# Replacements in a minibinder against a DUF2344 domain-containing protein

The target is a DUF2344 domain-containing protein from Chloroflexota.

Target sequence: MADERPQRLRVTYRKADAVRYVGHLDLMRAWERALRRAHLPLAYTQGFSPHARLALGAPLAVGFEGDRELLDAWMSPHVAPLDVVQRLRGELPDGLSVVAVEEVPHEEPSLQSAITSATYELVFDRADIDADELRWRVDGLLATHELEWEEQRGQKTRVYDIRATVRAIDLRVEGGSVFVDMHLEAREGLTGRPLSVLDALGERARPRERRRTGLRLNEPPRTQQVLEFEEIFEEPLP

Starting binder sequence: NAAAREEAVDEGYGDMTPEERRSVLAYMAELAAILEEWARRGDDGLSEEELVLQEEYENDLEDMLDIARRHPLIRAALN

The two are predicted to dock like this:
Amino acid sequence: MADERPQRLRVTYRKADAVRYVGHLDLMRAWERALRRAHLPLAYTQGFSPHARLALGAPLAVGFEGDRELLDAWMSPHVAPLDVVQRLRGELPDGLSVVAVEEVPHEEPSLQSAITSATYELVFDRADIDADELRWRVDGLLATHELEWEEQRGQKTRVYDIRATVRAIDLRVEGGSVFVDMHLEAREGLTGRPLSVLDALGERARPRERRRTGLRLNEPPRTQQVLEFEEIFEEPLP
Amino acid sequence: NAAAREEAVDEGYGDMTPEERRSVLAYMAELAAILEEWARRGDDGLSEEELVLQEEYENDLEDMLDIARRHPLIRAALN
Repeated sequence: MADERPQRLRVTYRKADAVRYVGHLDLMRAWERALRRAHLPLAYTQGFSPHARLALGAPLAVGFEGDRELLDAWMSPHVAPLDVVQRLRGELPDGLSVVAVEEVPHEEPSLQSAITSATYELVFDRADIDADELRWRVDGLLATHELEWEEQRGQKTRVYDIRATVRAIDLRVEGGSVFVDMHLEAREGLTGRPLSVLDALGERARPRERRRTGLRLNEPPRTQQVLEFEEIFEEPLP
Repeated sequence: NAAAREEAVDEGYGDMTPEERRSVLAYMAELAAILEEWARRGDDGLSEEELVLQEEYENDLEDMLDIARRHPLIRAALN
């Protein structure tokens, strides 16, 4: 037998406005239901309560749209990625759509480990926010070496260096809107959340539109990579 | 009291429809029930997958509480 292991597929998908308030649990359920309706041969976990082998990438906060979200699904027997795309047509709820499907080698790290950073776009009504003042606060945050941040998560308090979660913040004003783009860490133990960053900037306004625009994979850790190699190697440009 | 206002003040979440508000409240209730059950079992009673999901569900619940702090109809329904 050539390969007895379930096939690992990576689905890139869009989470659009119609489902922006669907949270992580319900999003997993929606994907499992759609894959089942498409008659795709999902592999199941072992144990007392088996469930589909399906892993969503970095959790996306409620209220966010996502342009290129990721999930891994395991199939047994194997299915051609194009067949997955075709079978899912018409089976997804309004607001979920497939962007791409690709096969992933079994040796690849878990999706949680592979995702290293994320990009976001927040859109504010221009009347709700002082763009010049926000720009000044952004410059101040980016110039700061570290910023201890404390926030409540459930019954737990998370204490971390929120500055370390921020790779970039850019602002632009267009028409009646202010656009804030953020590039944030998305690693275990070092994950930036856009609304937490706004809080750290002292910004009380909330964006009318919230979107994760991309997920980056397999980037070297900035602190772990840096020690001896940043001074020796020229960095590639983004 | 959740039905009292159909046109909630826009505090950055747009105009949530009544159906969206009901869905958010139902989801919060379901997450709270799951998290309460897992708290009764304690961390030693949870699988590795459940421990990861616990953190994710806590984050979802906190995100929805942030929505509630800024949306009067949802806030009232939680009290």

All structures and binding effects described here are computed, not measured.

## Mutant 1: V to W at position 24

What does a much larger side chain do at this position in binder helix 2?

Result: Predicted affinity stays about level with the starting design, which is the current lead. Binder V24 rests against target Y21, whereas W24 only grazes target Y21 and V62. Binder E20 also loses contact with target Y21.

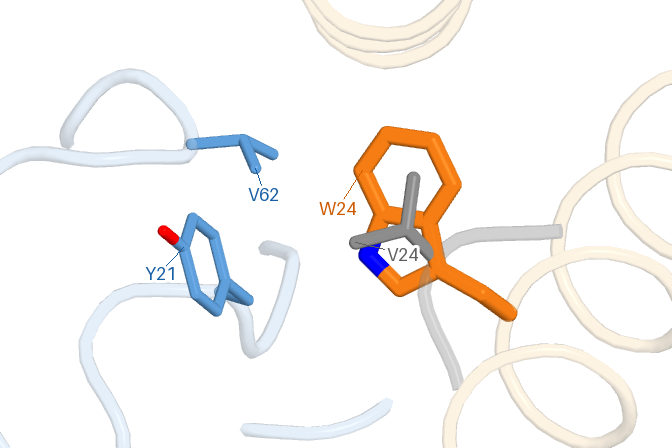
V to W at binder position 24, with the old side chain gray, the new one orange, and target Y21 and V62 blue. These views use one predicted model apiece and draw its polar contacts as dashes; the text follows the consensus of the predictions, so the two can differ.

## Mutant 2: Y to L at position 27

How does a smaller, aliphatic side chain fare here in helix 2?

Result: The calculation shows no clear preference. Binder Y27 lies against target G23, L25 and D26 and hydrogen-bonds to the backbone of H24 and L25. Binder L27 merely brushes target G23 and D26. New contacts may compensate, as binder E30 reaches target L25 and binder D63 engages target A61 and V62.

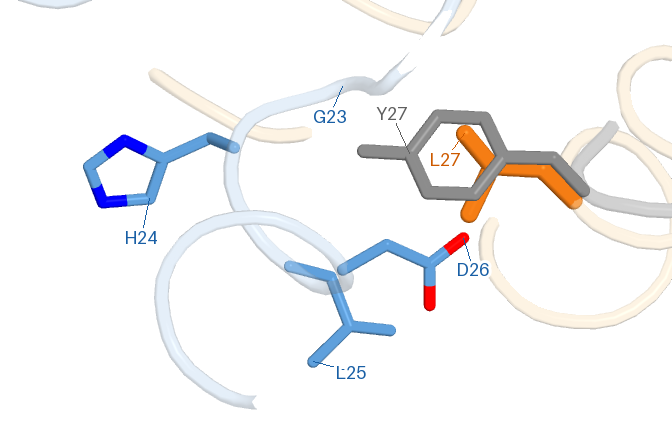
Y to L at binder position 27, beside target G23, H24, L25 and D26.

## Mutant 3: D to Q at position 63

What happens when this acid in helix 3 becomes a longer, neutral amide?

Result: The replacement is predicted to impair binding. Binder D63 forms salt bridges with target R153 and R193, while Q63 simply leans on target A61. Binder E55 gains a bridge to target R153, but binder E58, D60 and R70 each lose a contact. The arginine pair probably prefers a negative charge at binder position 63.

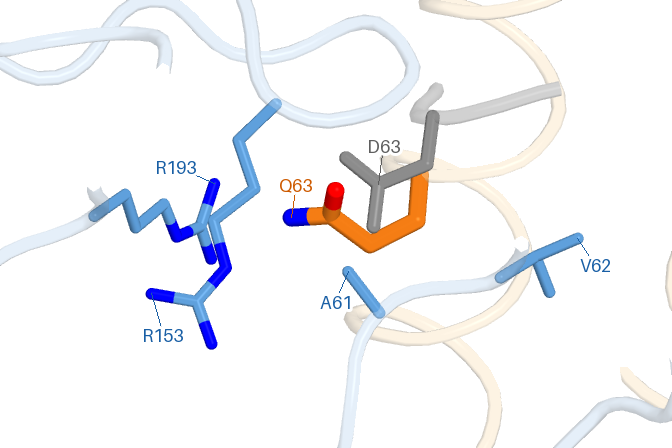
D to Q at binder position 63, with target A61, V62, R153 and R193.

## Mutant 4: Y to F at position 13

Does removing the hydroxyl from this binder loop residue matter?

Result: Predicted binding is essentially unchanged. The side-chain hydrogen bond to target R210 disappears, but the ring still sits against target Y21 and R210. The backbone of binder F13 also hydrogen-bonds to target R20 and Y21, so the hydroxyl appears dispensable.

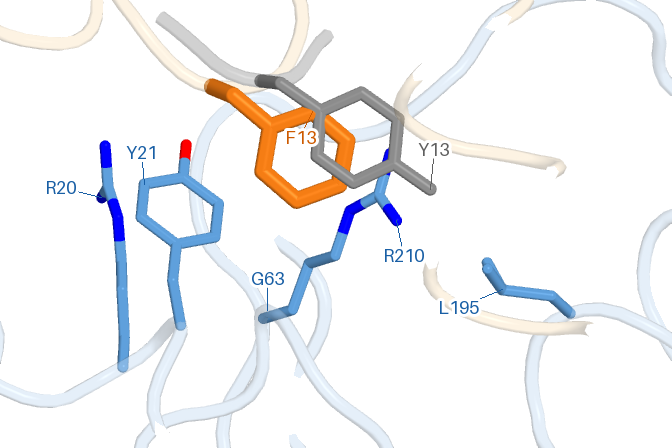
Y to F at binder position 13, near target R20, Y21 and R210.

## Mutant 5: N to D at position 59

What is the effect of adding a negative charge here in helix 3?

Result: The mutant roughly ties with the current lead in the prediction. Binder N59 only skims target R153 and R193, whereas D59 forms salt bridges with both. Contacts lost between binder E58 and target G154, and between binder D60 and target V62, may offset them.

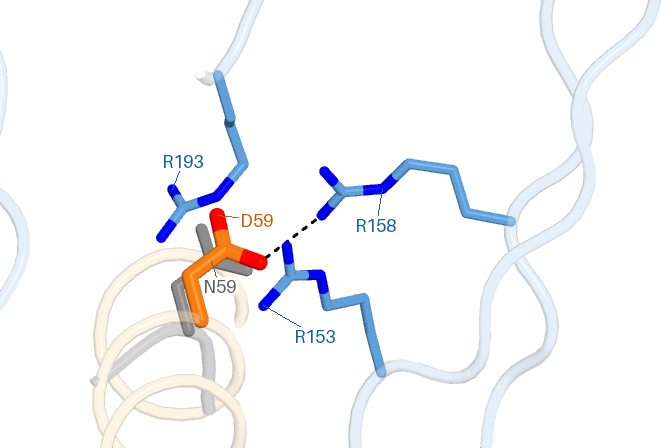
N to D at binder position 59, with target R153, R158 and R193.

## Mutant 6: R to G at position 70

What follows from removing this side chain in helix 3?

Result: Predicted affinity hardly moves. Binder R70 touches target R206, placing two positive charges close together, and G70 has no lasting target contact. Lost contact and relieved repulsion may cancel. Elsewhere, binder N59 hydrogen-bonds to target R153 and binder I67 meets target V62.

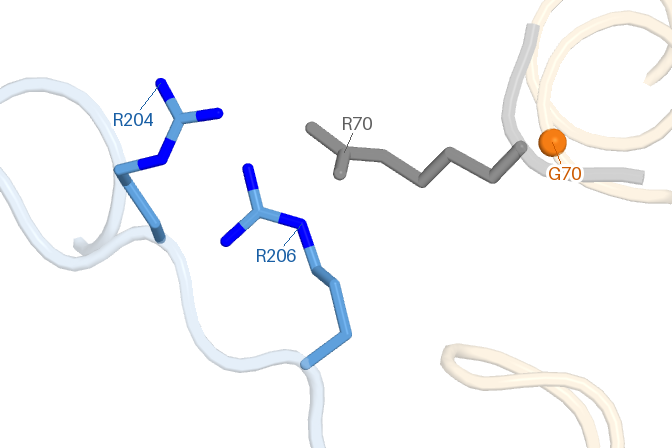
R to G at binder position 70, near target R204 and R206.

## Mutant 7: E to W at position 30

How does a bulky aromatic compare with the acid at this site in helix 2?

Result: Predicted affinity falls sharply. Binder E30 forms a salt bridge with target R29, despite lying near the like charge of target D26. With W30 the binder cannot be placed reliably, so its contacts are unknown. Loss of the bridge and crowding by the ring are both plausible causes.

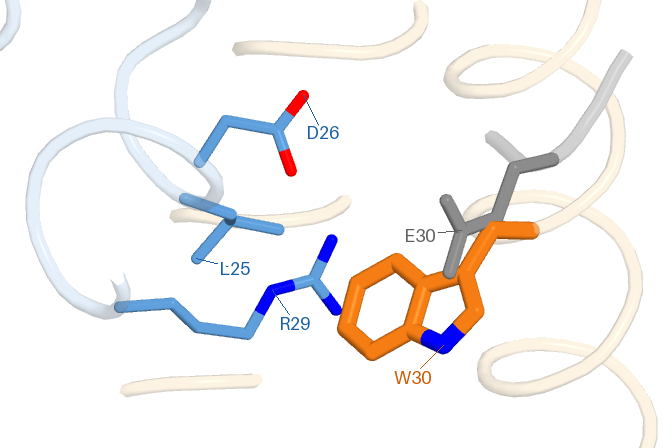
E to W at binder position 30, with target L25, D26 and R29.

## Mutant 8: Y to A at position 13

What if this loop residue loses its whole ring?

Result: The calculation rates the mutant about the same as the current lead. Binder A13 gives up the contacts that Y13 makes with target Y21 and R210, while binder N59 and I67 gain contacts with target R153 and V62, respectively. Either the ring contributes little or these gains make up for it.

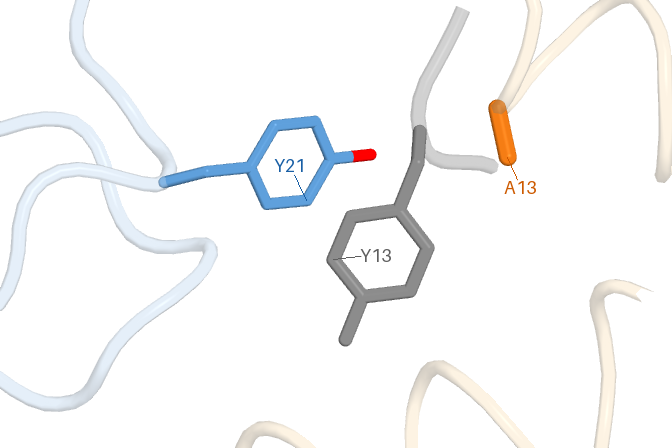
Y to A at binder position 13, near target Y21, with the old binder overlaid on the new pose.

## Mutant 9: Y to M at position 13

How does a flexible, nonpolar side chain do in the same place?

Result: The replacement is roughly neutral in the prediction. Like Y13, binder M13 nestles against target Y21 and R210, though without the hydrogen bond to R210. Binder E49 gains a hydrogen bond to target H51. Position 13 seems to tolerate quite different shapes.

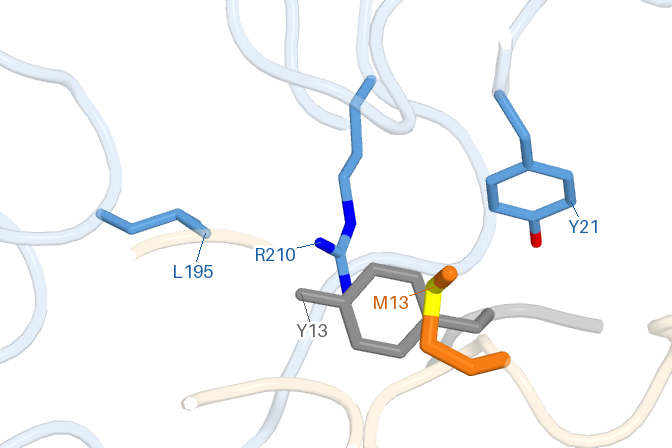
Y to M at binder position 13, with target Y21, L195 and R210.

## Mutant 10: E to A at position 7

Does taking an acid out of helix 1 make a difference?

Result: Predicted binding holds about steady, and the starting design remains the current lead. Neither E7 nor A7 makes a persistent contact with the target. Elsewhere, binder E62 gains a hydrogen bond to the backbone of target G154, while binder E58 and D60 each lose a contact.

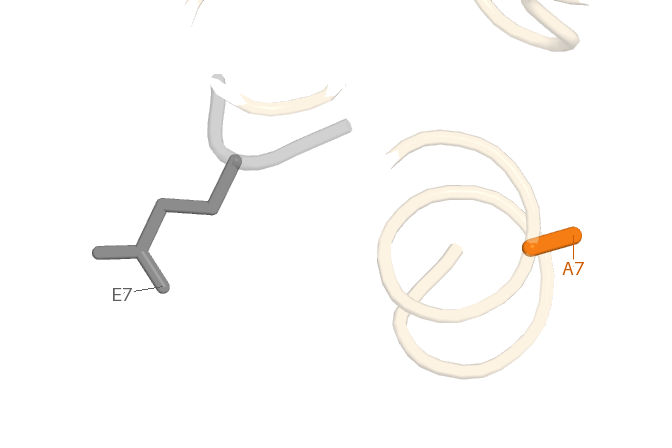
E to A at binder position 7, with the old binder overlaid on the new pose and no target residue near enough to draw.

## Mutant 11: E to Q at position 20

What happens when this acid in helix 2 becomes an amide of similar size?

Result: The mutant comes out ahead in the prediction and becomes the current lead, so Q20 is carried forward. Both side chains lie against target Y21. Binder D63 gains a hydrogen bond to the backbone of target V62, and binder E58 loses touch with target G154. The direct contacts do not explain the gain, though a neutral residue may sit more comfortably near target D17.

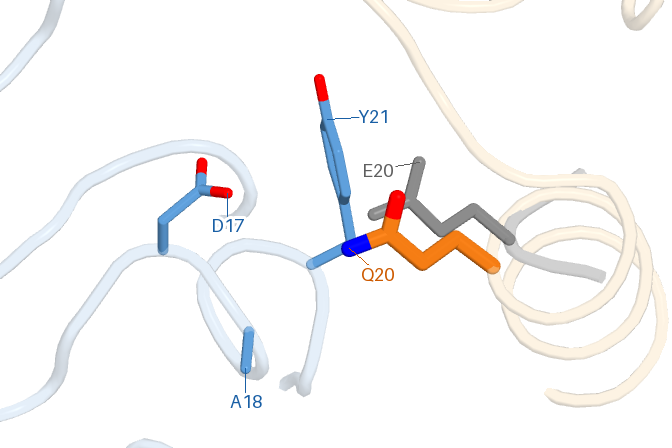
E to Q at binder position 20, beside target D17, A18 and Y21.

## Mutant 12: E to D at position 30

What does shortening this acid in helix 2 do?

Result: Predicted affinity is close to that of the current lead, which keeps E30. Binder D30 preserves the salt bridge to target R29 and remains near target D26, while binder Q20 gains a hydrogen bond to the backbone of target D17. An acid of either length appears to serve.

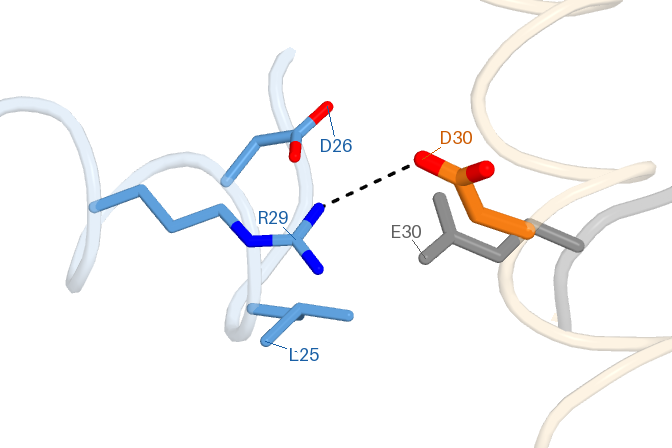
E to D at binder position 30, with target L25, D26 and R29.

## Mutant 13: N to D at position 59, alongside Q20

How does this helix 3 replacement fare now that the binder carries Q20?

Result: Again the calculation finds little difference, and N59 stays. In the current lead, binder N59 touches target R153 and hydrogen-bonds to it. D59 makes a salt bridge instead, while binder D63 loses its hydrogen bond to the backbone of target V62, possibly an even trade.

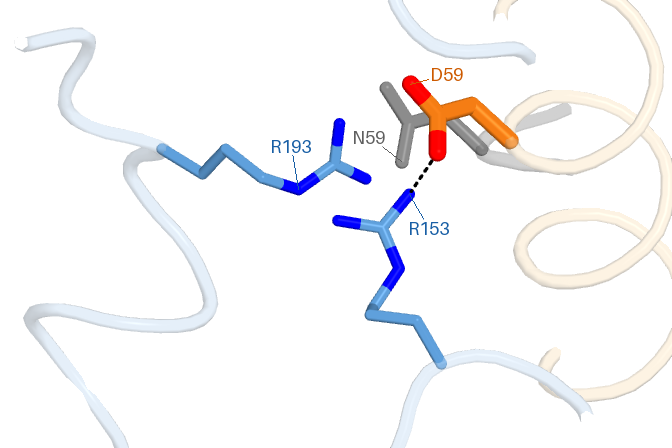
N to D at binder position 59, with target R153 and R193.

## Mutant 14: E to I at position 56

What comes of exchanging this acid in helix 3 for a branched, nonpolar residue?

Result: The replacement is predicted to improve binding greatly, and I56 joins Q20 in the current lead. Binder E56 hydrogen-bonds to target H24 and touches target P59. Binder I56 gives up that bond and fits against both rings. This patch probably suits a hydrocarbon side chain, which avoids the cost of partly burying a charge.

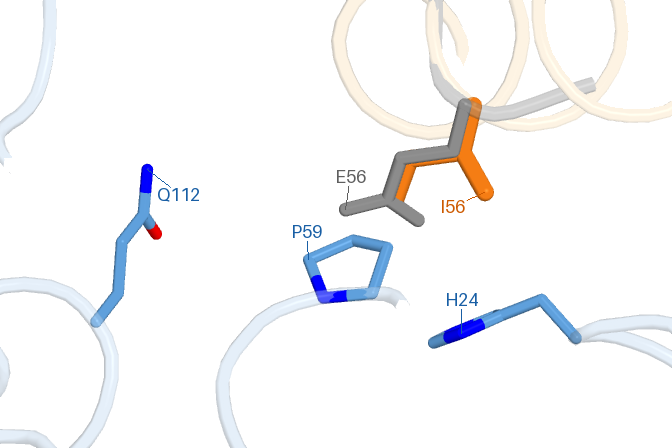
E to I at binder position 56, with target H24, P59 and Q112.

## Mutant 15: Y to Q at position 27

How does a flexible amide compare with the aromatic ring at this site in helix 2?

Result: Predicted affinity rises, and Q27 enters the current lead. Binder Y27 hydrogen-bonds to the backbone of target H24 and L25. Q27 bonds instead to the backbone of target Y21 and G23, while still touching D26. Binder Q20 also bonds to the backbone of target D17, and binder E30 meets target L25. An amide can both donate and accept hydrogen bonds, which may suit this stretch of backbone. L offers neither, although it is tried only in the starting design.

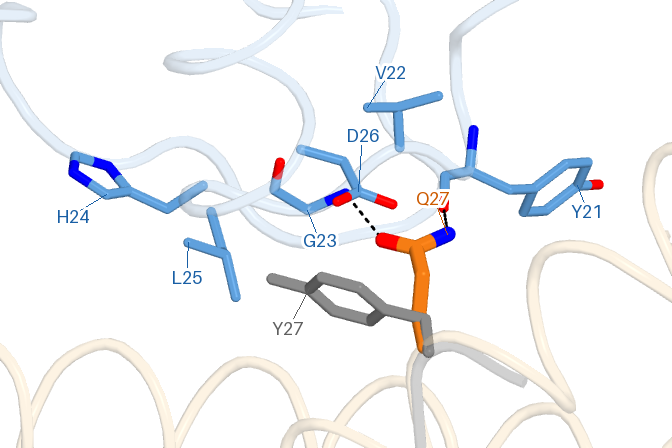
Y to Q at binder position 27, along target residues Y21 to D26.

## What this target wants from a binder

The best design overall combines E to Q at position 20, Y to Q at position 27 and E to I at position 56. It is strongly favored by the calculation over the start.

Final binder sequence: NAAAREEAVDEGYGDMTPEQRRSVLAQMAELAAILEEWARRGDDGLSEEELVLQEIYENDLEDMLDIARRHPLIRAALN

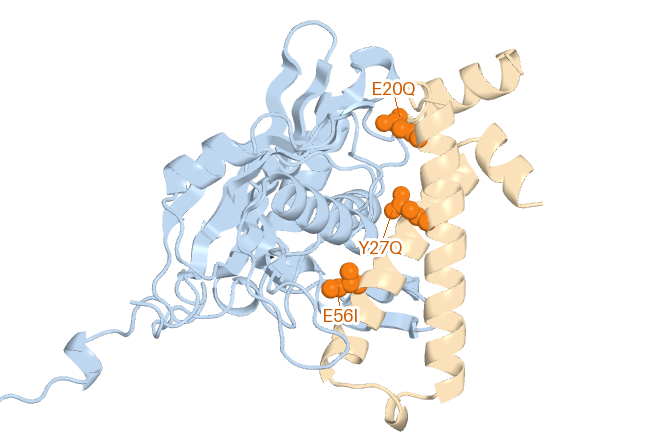
The final complex, with the target pale blue, the binder pale orange and the side chains that differ from the start as orange spheres.

The predictions favor an interface carried by binder helices 2 and 3. The largest gain comes from nonpolar I56 against target H24 and P59. Neutral amides are favored at binder position 20, near target D17, and at 27, facing the backbone of target Y21 and G23. Acids suit binder position 63, by target R153 and R193, and position 30, where E or D pairs with target R29.

In the final model, binder M16, V24 and I67 contact target Y21, binder L31 and Y57 contact target L25, and binder D60 and M64 contact target V62. Of these, only V24 is varied, so the needs of the others are untested.

The predictions argue against Q at binder position 63 and especially W at 30, both of which replace an acid paired with target arginine. They are largely indifferent to the replacements tried at 7, 13, 24, 59 and 70, and position 59 shows that an added salt bridge need not raise predicted affinity.